User: The target is a BD-FAE-like domain-containing protein from Enterococcus: MKTQKISYAASEECFFDLMIPNEEQVCGPIIVLIHGGYWRTELTNATLTPLQQKIASEGFICCNVEYRRGKKSPWPTPLKDVRNAITQIKDRFKALSIILIGHSVGGQLSLLNADIVDKVIGLAPVTDLIYTRDKNLGDSAVTEYYGQFASDELLKQASPIHHLPLACSLSLIIHGANDQRVHIETSLNYFRDNLSKKNNLDMLVLHDMPHGEIIQPQQEHISLMIQWIKKYSSFTEKEIEQKI
The starting nanobody, numbered sequentially, is: EVQLVESGGGLVQPGGSLRLSCAASGRTSNTLLMAWFRQAPGQEREFVAGIRVVTGKTLYADSVRGRFTNSRDNSKNTLYLQMNSLRAEDTAVYYCAASEYYVLGNKLRLDDLDYWGQGTLVTVSS

Backbone model:
Amino acid sequence: MKTQKISYAASEECFFDLMIPNEEQVCGPIIVLIHGGYWRTELTNATLTPLQQKIASEGFICCNVEYRRGKKSPWPTPLKDVRNAITQIKDRFKALSIILIGHSVGGQLSLLNADIVDKVIGLAPVTDLIYTRDKNLGDSAVTEYYGQFASDELLKQASPIHHLPLACSLSLIIHGANDQRVHIETSLNYFRDNLSKKNNLDMLVLHDMPHGEIIQPQQEHISLMIQWIKKYSSFTEKEIEQKI
Amino acid sequence: EVQLVESGGGLVQPGGSLRLSCAASGRTSNTLLMAWFRQAPGQEREFVAGIRVVTGKTLYADSVRGRFTNSRDNSKNTLYLQMNSLRAEDTAVYYCAASEYYVLGNKLRLDDLDYWGQGTLVTVSS
Repeated sequence: MKTQKISYAASEECFFDLMIPNEEQVCGPIIVLIHGGYWRTELTNATLTPLQQKIASEGFICCNVEYRRGKKSPWPTPLKDVRNAITQIKDRFKALSIILIGHSVGGQLSLLNADIVDKVIGLAPVTDLIYTRDKNLGDSAVTEYYGQFASDELLKQASPIHHLPLACSLSLIIHGANDQRVHIETSLNYFRDNLSKKNNLDMLVLHDMPHGEIIQPQQEHISLMIQWIKKYSSFTEKEIEQKI
Repeated sequence: EVQLVESGGGLVQPGGSLRLSCAASGRTSNTLLMAWFRQAPGQEREFVAGIRVVTGKTLYADSVRGRFTNSRDNSKNTLYLQMNSLRAEDTAVYYCAASEYYVLGNKLRLDDLDYWGQGTLVTVSS
């Protein structure tokens, strides 16, 4: 299935790969993918290309976002880049709602943008940077990116768990109980704390699902995720005809 | 910003053929849609044919379906309109247009397009 690279800012890293399915099928929400990599540059949006192909094959317009990160692009650059990408996708595809799917750090970035989209799905999302720092996860990823002396206030501002309740209509978190790169405890705490404020989050915990494998398109939970999207999204012939 | 330059217009007999070209330049990588519109004297500008850049899907007005073929050369950023079986009512100024917006459906409106060329005149006359 063909892709087109669309730029949302001047930097070479500020683009998304657009994949459009067969238009004879009813168009649902636009699915926007946000990759992870613990704020490092070595993992790119290419990690989500197989998942993008799966999602597009199910009849969704699917955008796979790249963003600036790493030493040359300190916080909050990746957050602002993702917000800019979402805003430009909204402009280009007016009248279609947006669902974000974020993996790992992409989950962090997606949940922090819940206020401008309809739904967010987190695949093993990073939600708590203080926990991540204190457990030294990702080979000191928080210290490396945010600095050894980053204040708790900065880390809380960057942590989705400190921005509850979720502002979007409904969210889903899928996470492996044995994930060693992002601990399940952070998603359990996120779910509990959000539930105390708003009942708009579903959670699926898999007893054996490592951090990287969670994005593989052939996994059963990906099919369940797609069913979840279809269940909670409106598909109408009137929406298509009105845009004609 | 995108610049569009049409060429290939001219005088042709009824039943004849012409091929129009539209060269696109500038920041063309963000273009999602390219199209041909036409305007006959005293008429509103009307949709003729379109192409979705990502998929290559072509769209046609009913009045030209089966006679006109819209195509695009990705390597040259050039849109083509092959016009066969031309009729006197095909006489018009033909405009190339482009958009960075995704437009659902099979028919385009003037408001769906962001960039316009200067036009090329096609005259179908005995």

Reply: Every structure and outcome here is predicted, and none is measured.

User: The binder's Asn30, in CDR1, packs on target Ile6 and hydrogen-bonds to Ser7 and Arg92; its CDR3 Lys107 grazes target Ile244. Could N30Y/K107L weaken the interaction?

Reply: Yes, it likely weakens it greatly. No reliable pose emerges. Tyrosine may be too bulky to replace asparagine's close polar contacts, though K107L could contribute.

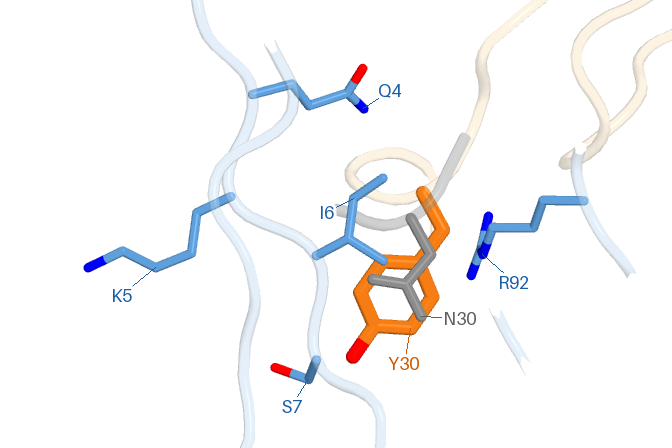
N30Y near target Gln4, Ile6, Ser7 and Arg92, with the old side chain gray, the new orange and target residues blue. Here and below, any dashes link polar atoms that lie close in one sampled model; the text follows the consensus of the predictions, so the two can differ.

User: In CDR1, Ser29's backbone hydrogen-bonds to target Gln4. Which binds more strongly, S29G or the starting design?

Reply: The mutant is predicted to, and becomes the incumbent. The hydrogen bond is unchanged, so contacts don't explain the gain; glycine may let the loop bend more comfortably.

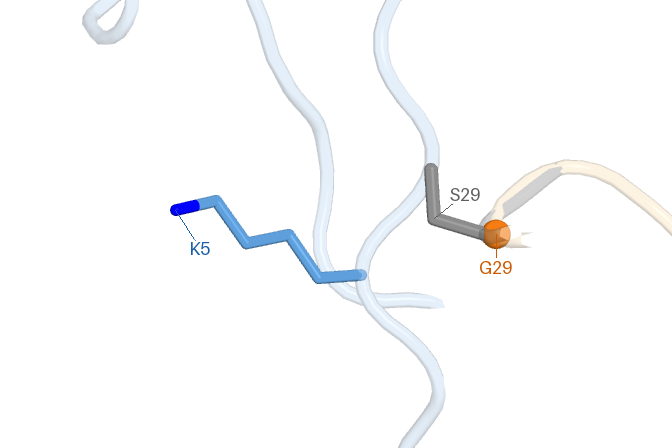
S29G beside target Lys5.

User: Asn30 now also packs on target Arg92, and CDR2's Val54 on target Gln4 and Ile20. How does N30V/V54Y alter the interaction?

Reply: It is predicted to be greatly diminished, with no dependable pose. Valine lacks asparagine's hydrogen-bonding amide, and tyrosine may crowd position 54.

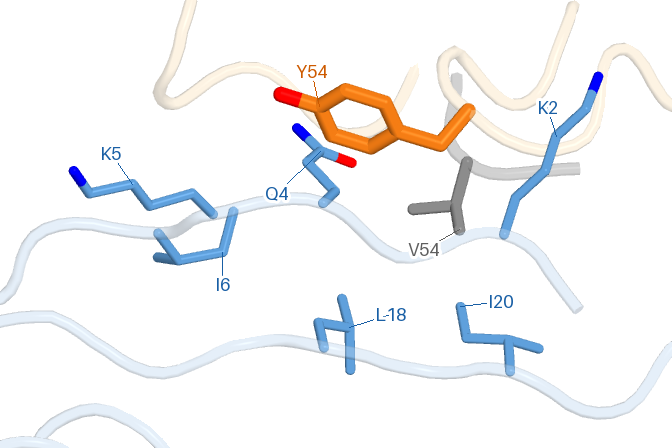
V54Y overlaid on the earlier pose, near target Gln4, Leu18 and Ile20.

User: In CDR3, Tyr101 hydrogen-bonds to target Asp91 and packs on it, Arg92 and Lys94; Gly105 has no steady contact. Could Y101R/G105R weaken binding?

Reply: Unlikely; it should strengthen it, and both mutations are kept. Arg101 packs only on target Arg92, Arg105 brushes target Gln242, and binder Leu32 gains packing on target Leu18. These modest contacts don't settle which mutation helps.

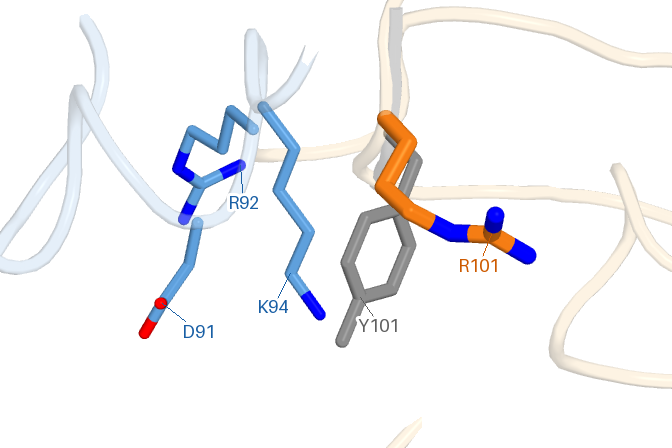
Y101R near target Asp91, Arg92 and Lys94.

User: Arg101 rests on target Arg92. Rank R101D against the incumbent.

Reply: The incumbent is predicted to bind far more strongly. Asp101 forms a salt bridge with target Lys94, but target Glu23 loses its salt bridge with binder Arg52 and hydrogen bond with binder Tyr102. The new pairing may pull the loop out of position.

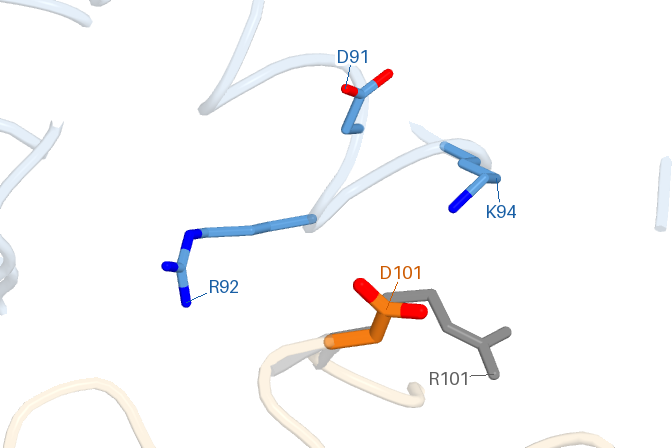
R101D near target Asp91, Arg92 and Lys94.

User: Gly29's backbone bonds to target Gln4, which CDR2's Val53 only skims. What does G29L/V53A do?

Reply: Predicted binding drops sharply. Both contacts persist, but binder Asn30 stops packing on target Ile6. Leucine may distort CDR1, or alanine may support CDR2 less well.

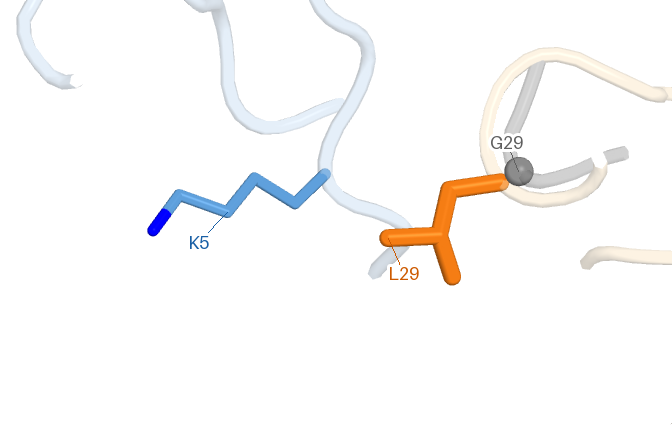
G29L beside target Lys5.

User: Neither Val103 nor Lys107, both in CDR3, steadily touches the target. Could V103T/K107T weaken the interaction?

Reply: Unlikely; it should strengthen it, making this the incumbent. Thr103 hydrogen-bonds to the backbone of target Ile244, while Thr107 stays clear. Binder Val54 gains target Leu18, and binder Tyr102 loses target Ile61. The added hydroxyl at 103 may help, though neither mutation is tested alone.

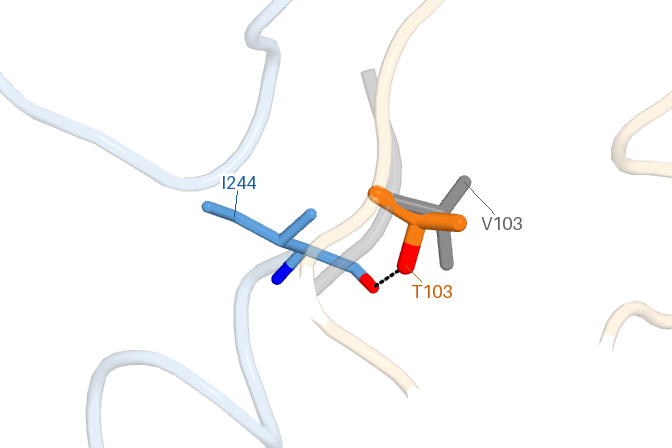
V103T beside target Ile244.

User: Gly29 holds target Gln4, and Arg105 now hydrogen-bonds to target Ile244's backbone. Which binds more strongly, G29S/R105G or the incumbent?

Reply: The incumbent, by prediction. Ser29 keeps its bond and binder Tyr102 regains target Ile61, but Gly105 makes no lasting contact. Losing glycine's flexibility at 29 and arginine's reach at 105 could both matter.

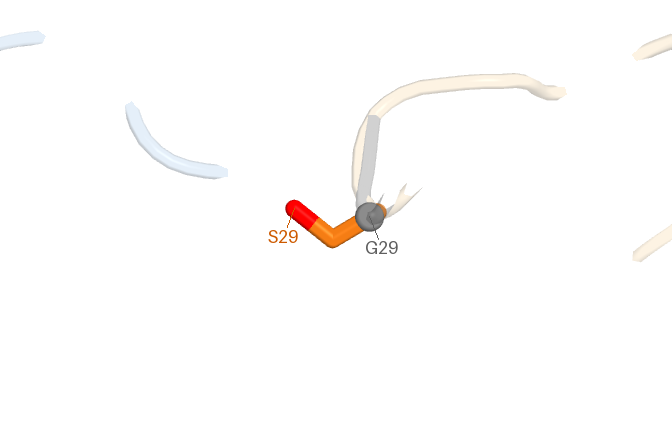
G29S, with no target residue close enough to draw.

User: CDR2's Lys57 grazes target Glu23, and CDR3's Leu108 has no steady contact. How does K57R/L108W alter the interaction?

Reply: It is predicted to be enhanced, and both mutations carry forward. Arg57 hydrogen-bonds to target Asn22 and forms salt bridges with Glu23 and Glu24. Its broad guanidinium group plausibly suits this acidic patch, although Trp108, still without steady contact, could help indirectly.

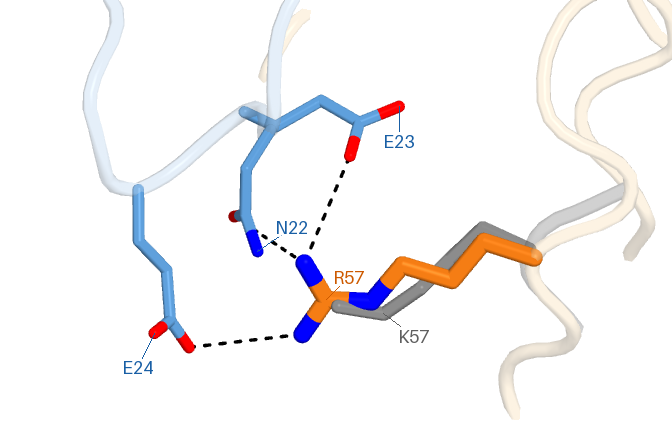
K57R near target Asn22, Glu23 and Glu24.

User: CDR3's Glu100 makes a salt bridge and a backbone hydrogen bond with target Arg92. Could E100W weaken binding?

Reply: Yes, it likely does. Trp100 keeps the backbone bond and packs on target Asp91 and Arg92, but the salt bridge disappears, as does binder Asn30's packing on target Ile6. Extra surface apparently cannot replace the charge pair.

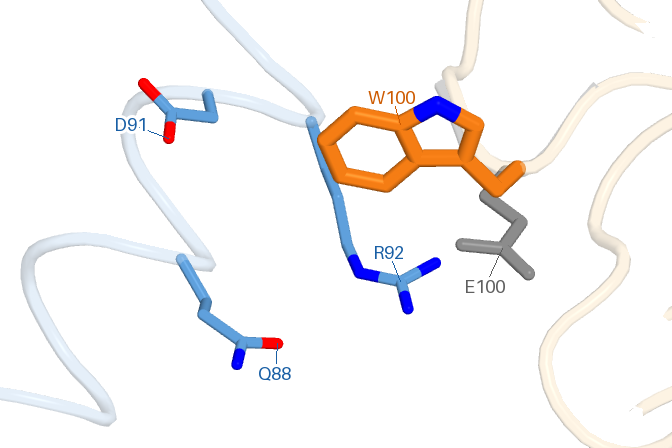
E100W near target Gln88, Asp91 and Arg92.

User: CDR1's Thr31 bonds through its backbone to target Gln4. CDR3's Tyr102 packs on target Ile20 and Phe93 and hydrogen-bonds to Glu23 and, backbone to backbone, Arg92. Rank T31V/Y102E against the incumbent.

Reply: The incumbent should be far stronger; the mutant finds no convincing pose. Glutamate probably fits poorly between hydrophobic residues and another acid, though T31V may share the blame.

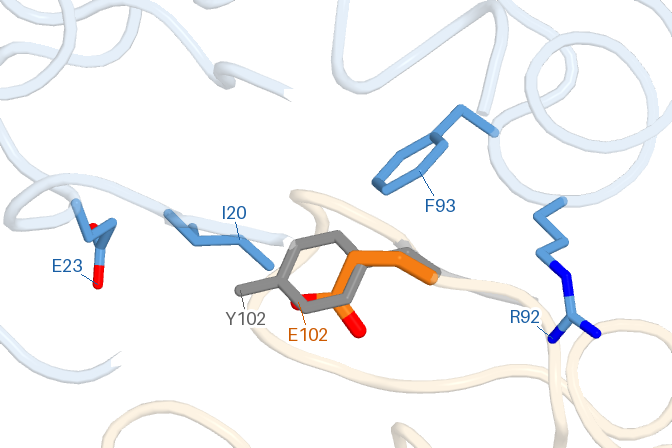
Y102E near target Ile20, Glu23, Arg92 and Phe93.

User: Val53 skims target Gln4, and Tyr102 has those same contacts. What is the effect of V53D/Y102S?

Reply: Predicted binding is greatly diminished, and the pose is uncertain. Serine is probably too small to fill tyrosine's place, and a charge at 53 may unsettle CDR2.

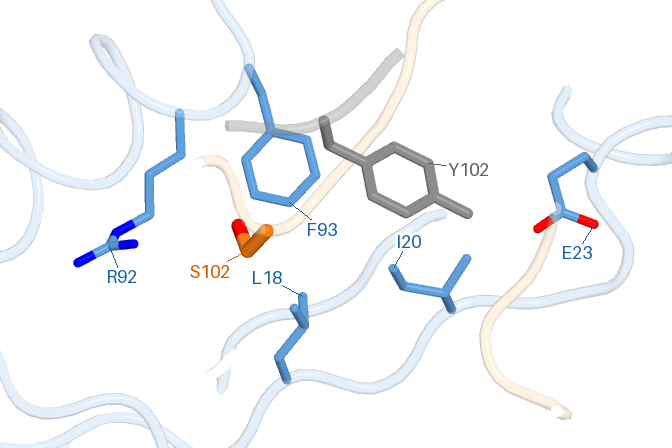
Y102S overlaid on the earlier pose, near target Ile20, Glu23 and Phe93.

User: CDR1's Leu32 packs on target Leu18 and Arg92, and Arg101 also on Arg92. Could L32W/R101D weaken binding?

Reply: Yes, probably severely, leaving no trustworthy pose. Tryptophan may overfill the space, but R101D is already very damaging alone, so L32W's share is unknown.

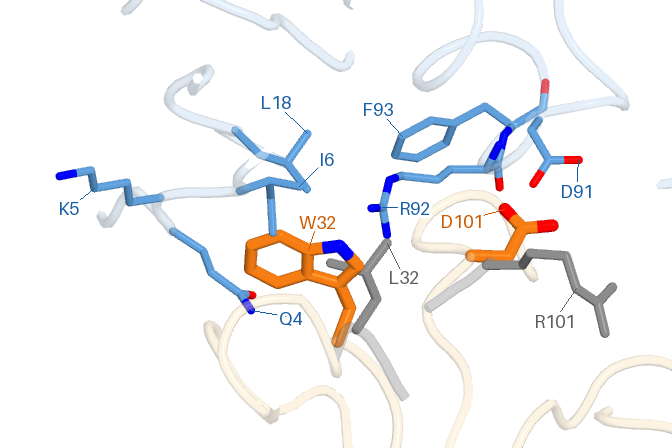
L32W/R101D overlaid on the earlier pose, near target Leu18, Asp91 and Arg92.

User: Leu32 lies against target Leu18 and Arg92, and Glu100 pairs with that arginine. Which binds more strongly, L32Y/E100W or the incumbent?

Reply: The incumbent is predicted to, by far; the mutant cannot be placed reliably. E100W alone costs less, suggesting that an aromatic ring at 32 adds crowding.

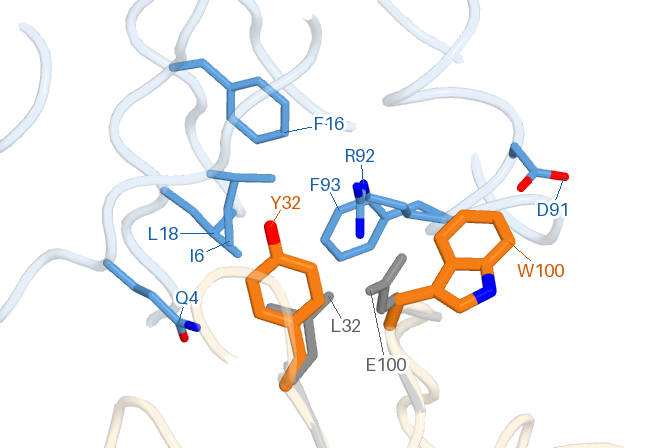
L32Y/E100W overlaid on the earlier pose, near target Leu18, Asp91 and Arg92.

User: Gly29 bonds to target Gln4, and Val54 packs on target Gln4, Leu18 and Ile20. How does G29N/V54Q alter the interaction?

Reply: It is expected to be much diminished. Asn29 keeps the bond, while Gln54 packs on target Gln4, Met19 and Ile20 and hydrogen-bonds to the Leu18 and Ile20 backbones. Those additions don't explain the loss; burying a polar amide or giving up glycine might.

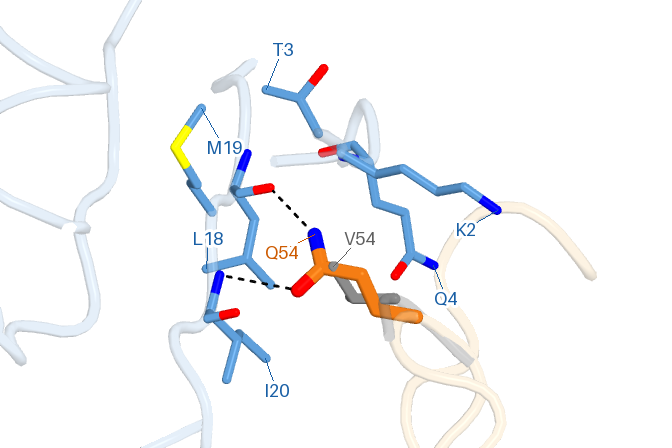
V54Q near target Gln4, Leu18, Met19 and Ile20.

User: Tyr102 spans target Ile20, Glu23, Arg92 and Phe93. Could Y102V weaken binding?

Reply: Yes, likely by a wide margin. Val102 keeps target Arg92 and Phe93 but loses Ile20 and Glu23. Binder Arg57 and Leu104 shift their contacts, Arg57 losing target Asn22. This site seems to need tyrosine's long ring and hydroxyl; hydrophobicity alone falls short.

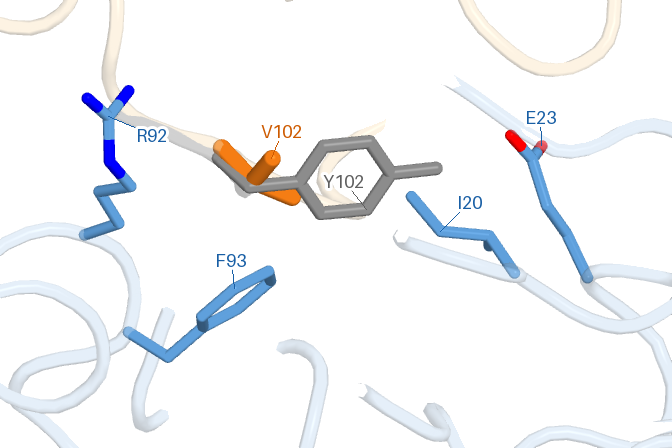
Y102V near target Ile20, Glu23, Arg92 and Phe93.

User: CDR2's Thr55 grazes target Ile20 and Glu23. Arg105 now hydrogen-bonds to target Gln242's backbone and packs on Lys243 and Ile244. Rank T55S/R105D against the incumbent.

Reply: The incumbent is predicted to be far stronger. Ser55 gains a hydrogen bond to target Glu23, but Asp105 has no steady contact, and binder Arg57 loses target Asn22. Aspartate, short and unable to donate a side-chain hydrogen bond, probably cannot hold the target's C-terminus, though T55S may contribute.

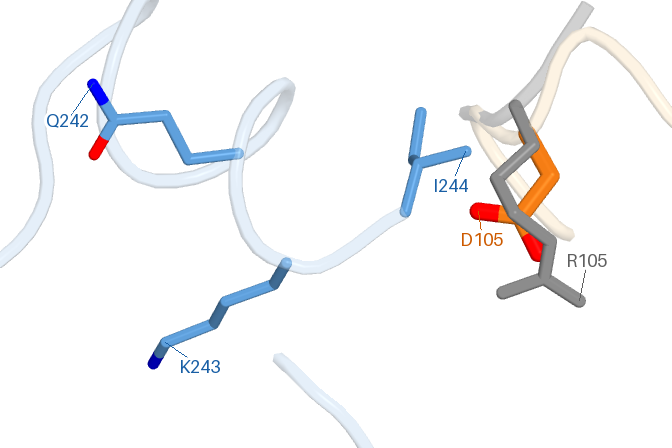
R105D near target Gln242, Lys243 and Ile244.

User: Which design is best overall?

Reply: The incumbent, carrying S29G/K57R/Y101R/V103T/G105R/K107T/L108W, has a confident pose and is predicted to bind far better than the start.
Its sequence is: EVQLVESGGGLVQPGGSLRLSCAASGRTGNTLLMAWFRQAPGQEREFVAGIRVVTGRTLYADSVRGRFTNSRDNSKNTLYLQMNSLRAEDTAVYYCAASERYTLRNTWRLDDLDYWGQGTLVTVSS

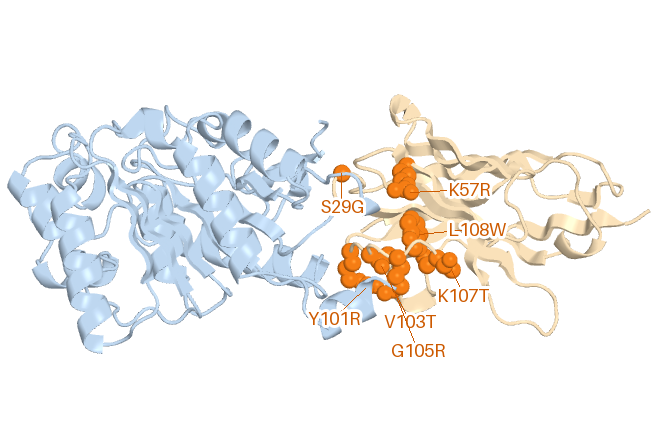
The final complex, with the target pale blue, the binder pale orange and side chains changed from the start as orange spheres.

User: What does this target want from a binder?

Reply: The predictions favor Tyr102 at the center, joining the target's hydrophobic Ile20 and Phe93 to its Glu23. They also favor complementary charges: binder Arg52 and Arg57 at the target's Glu23 and Glu24 patch, and binder Glu100 opposite target Arg92, with Arg101 packing alongside. Binder Leu104 and the long Arg105 hold the target's C-terminal end.

Along the target's N-terminal strands, the favored binder has flexible Gly29, backbone bonds from 29 and 31 to target Gln4, polar Asn30 at target Ser7, and modest aliphatic side chains at 32 and 54 against target Leu18.

The predictions argue against replacing Tyr102, removing Glu100's charge or placing aspartate at 101. Less certainly, since these come with other mutations, they disfavor aromatics at 30, 32 and 54, glutamine at 54, and short residues at 105. A new hydrogen bond or salt bridge can still accompany weaker predicted binding, so check what the rest of the interface loses.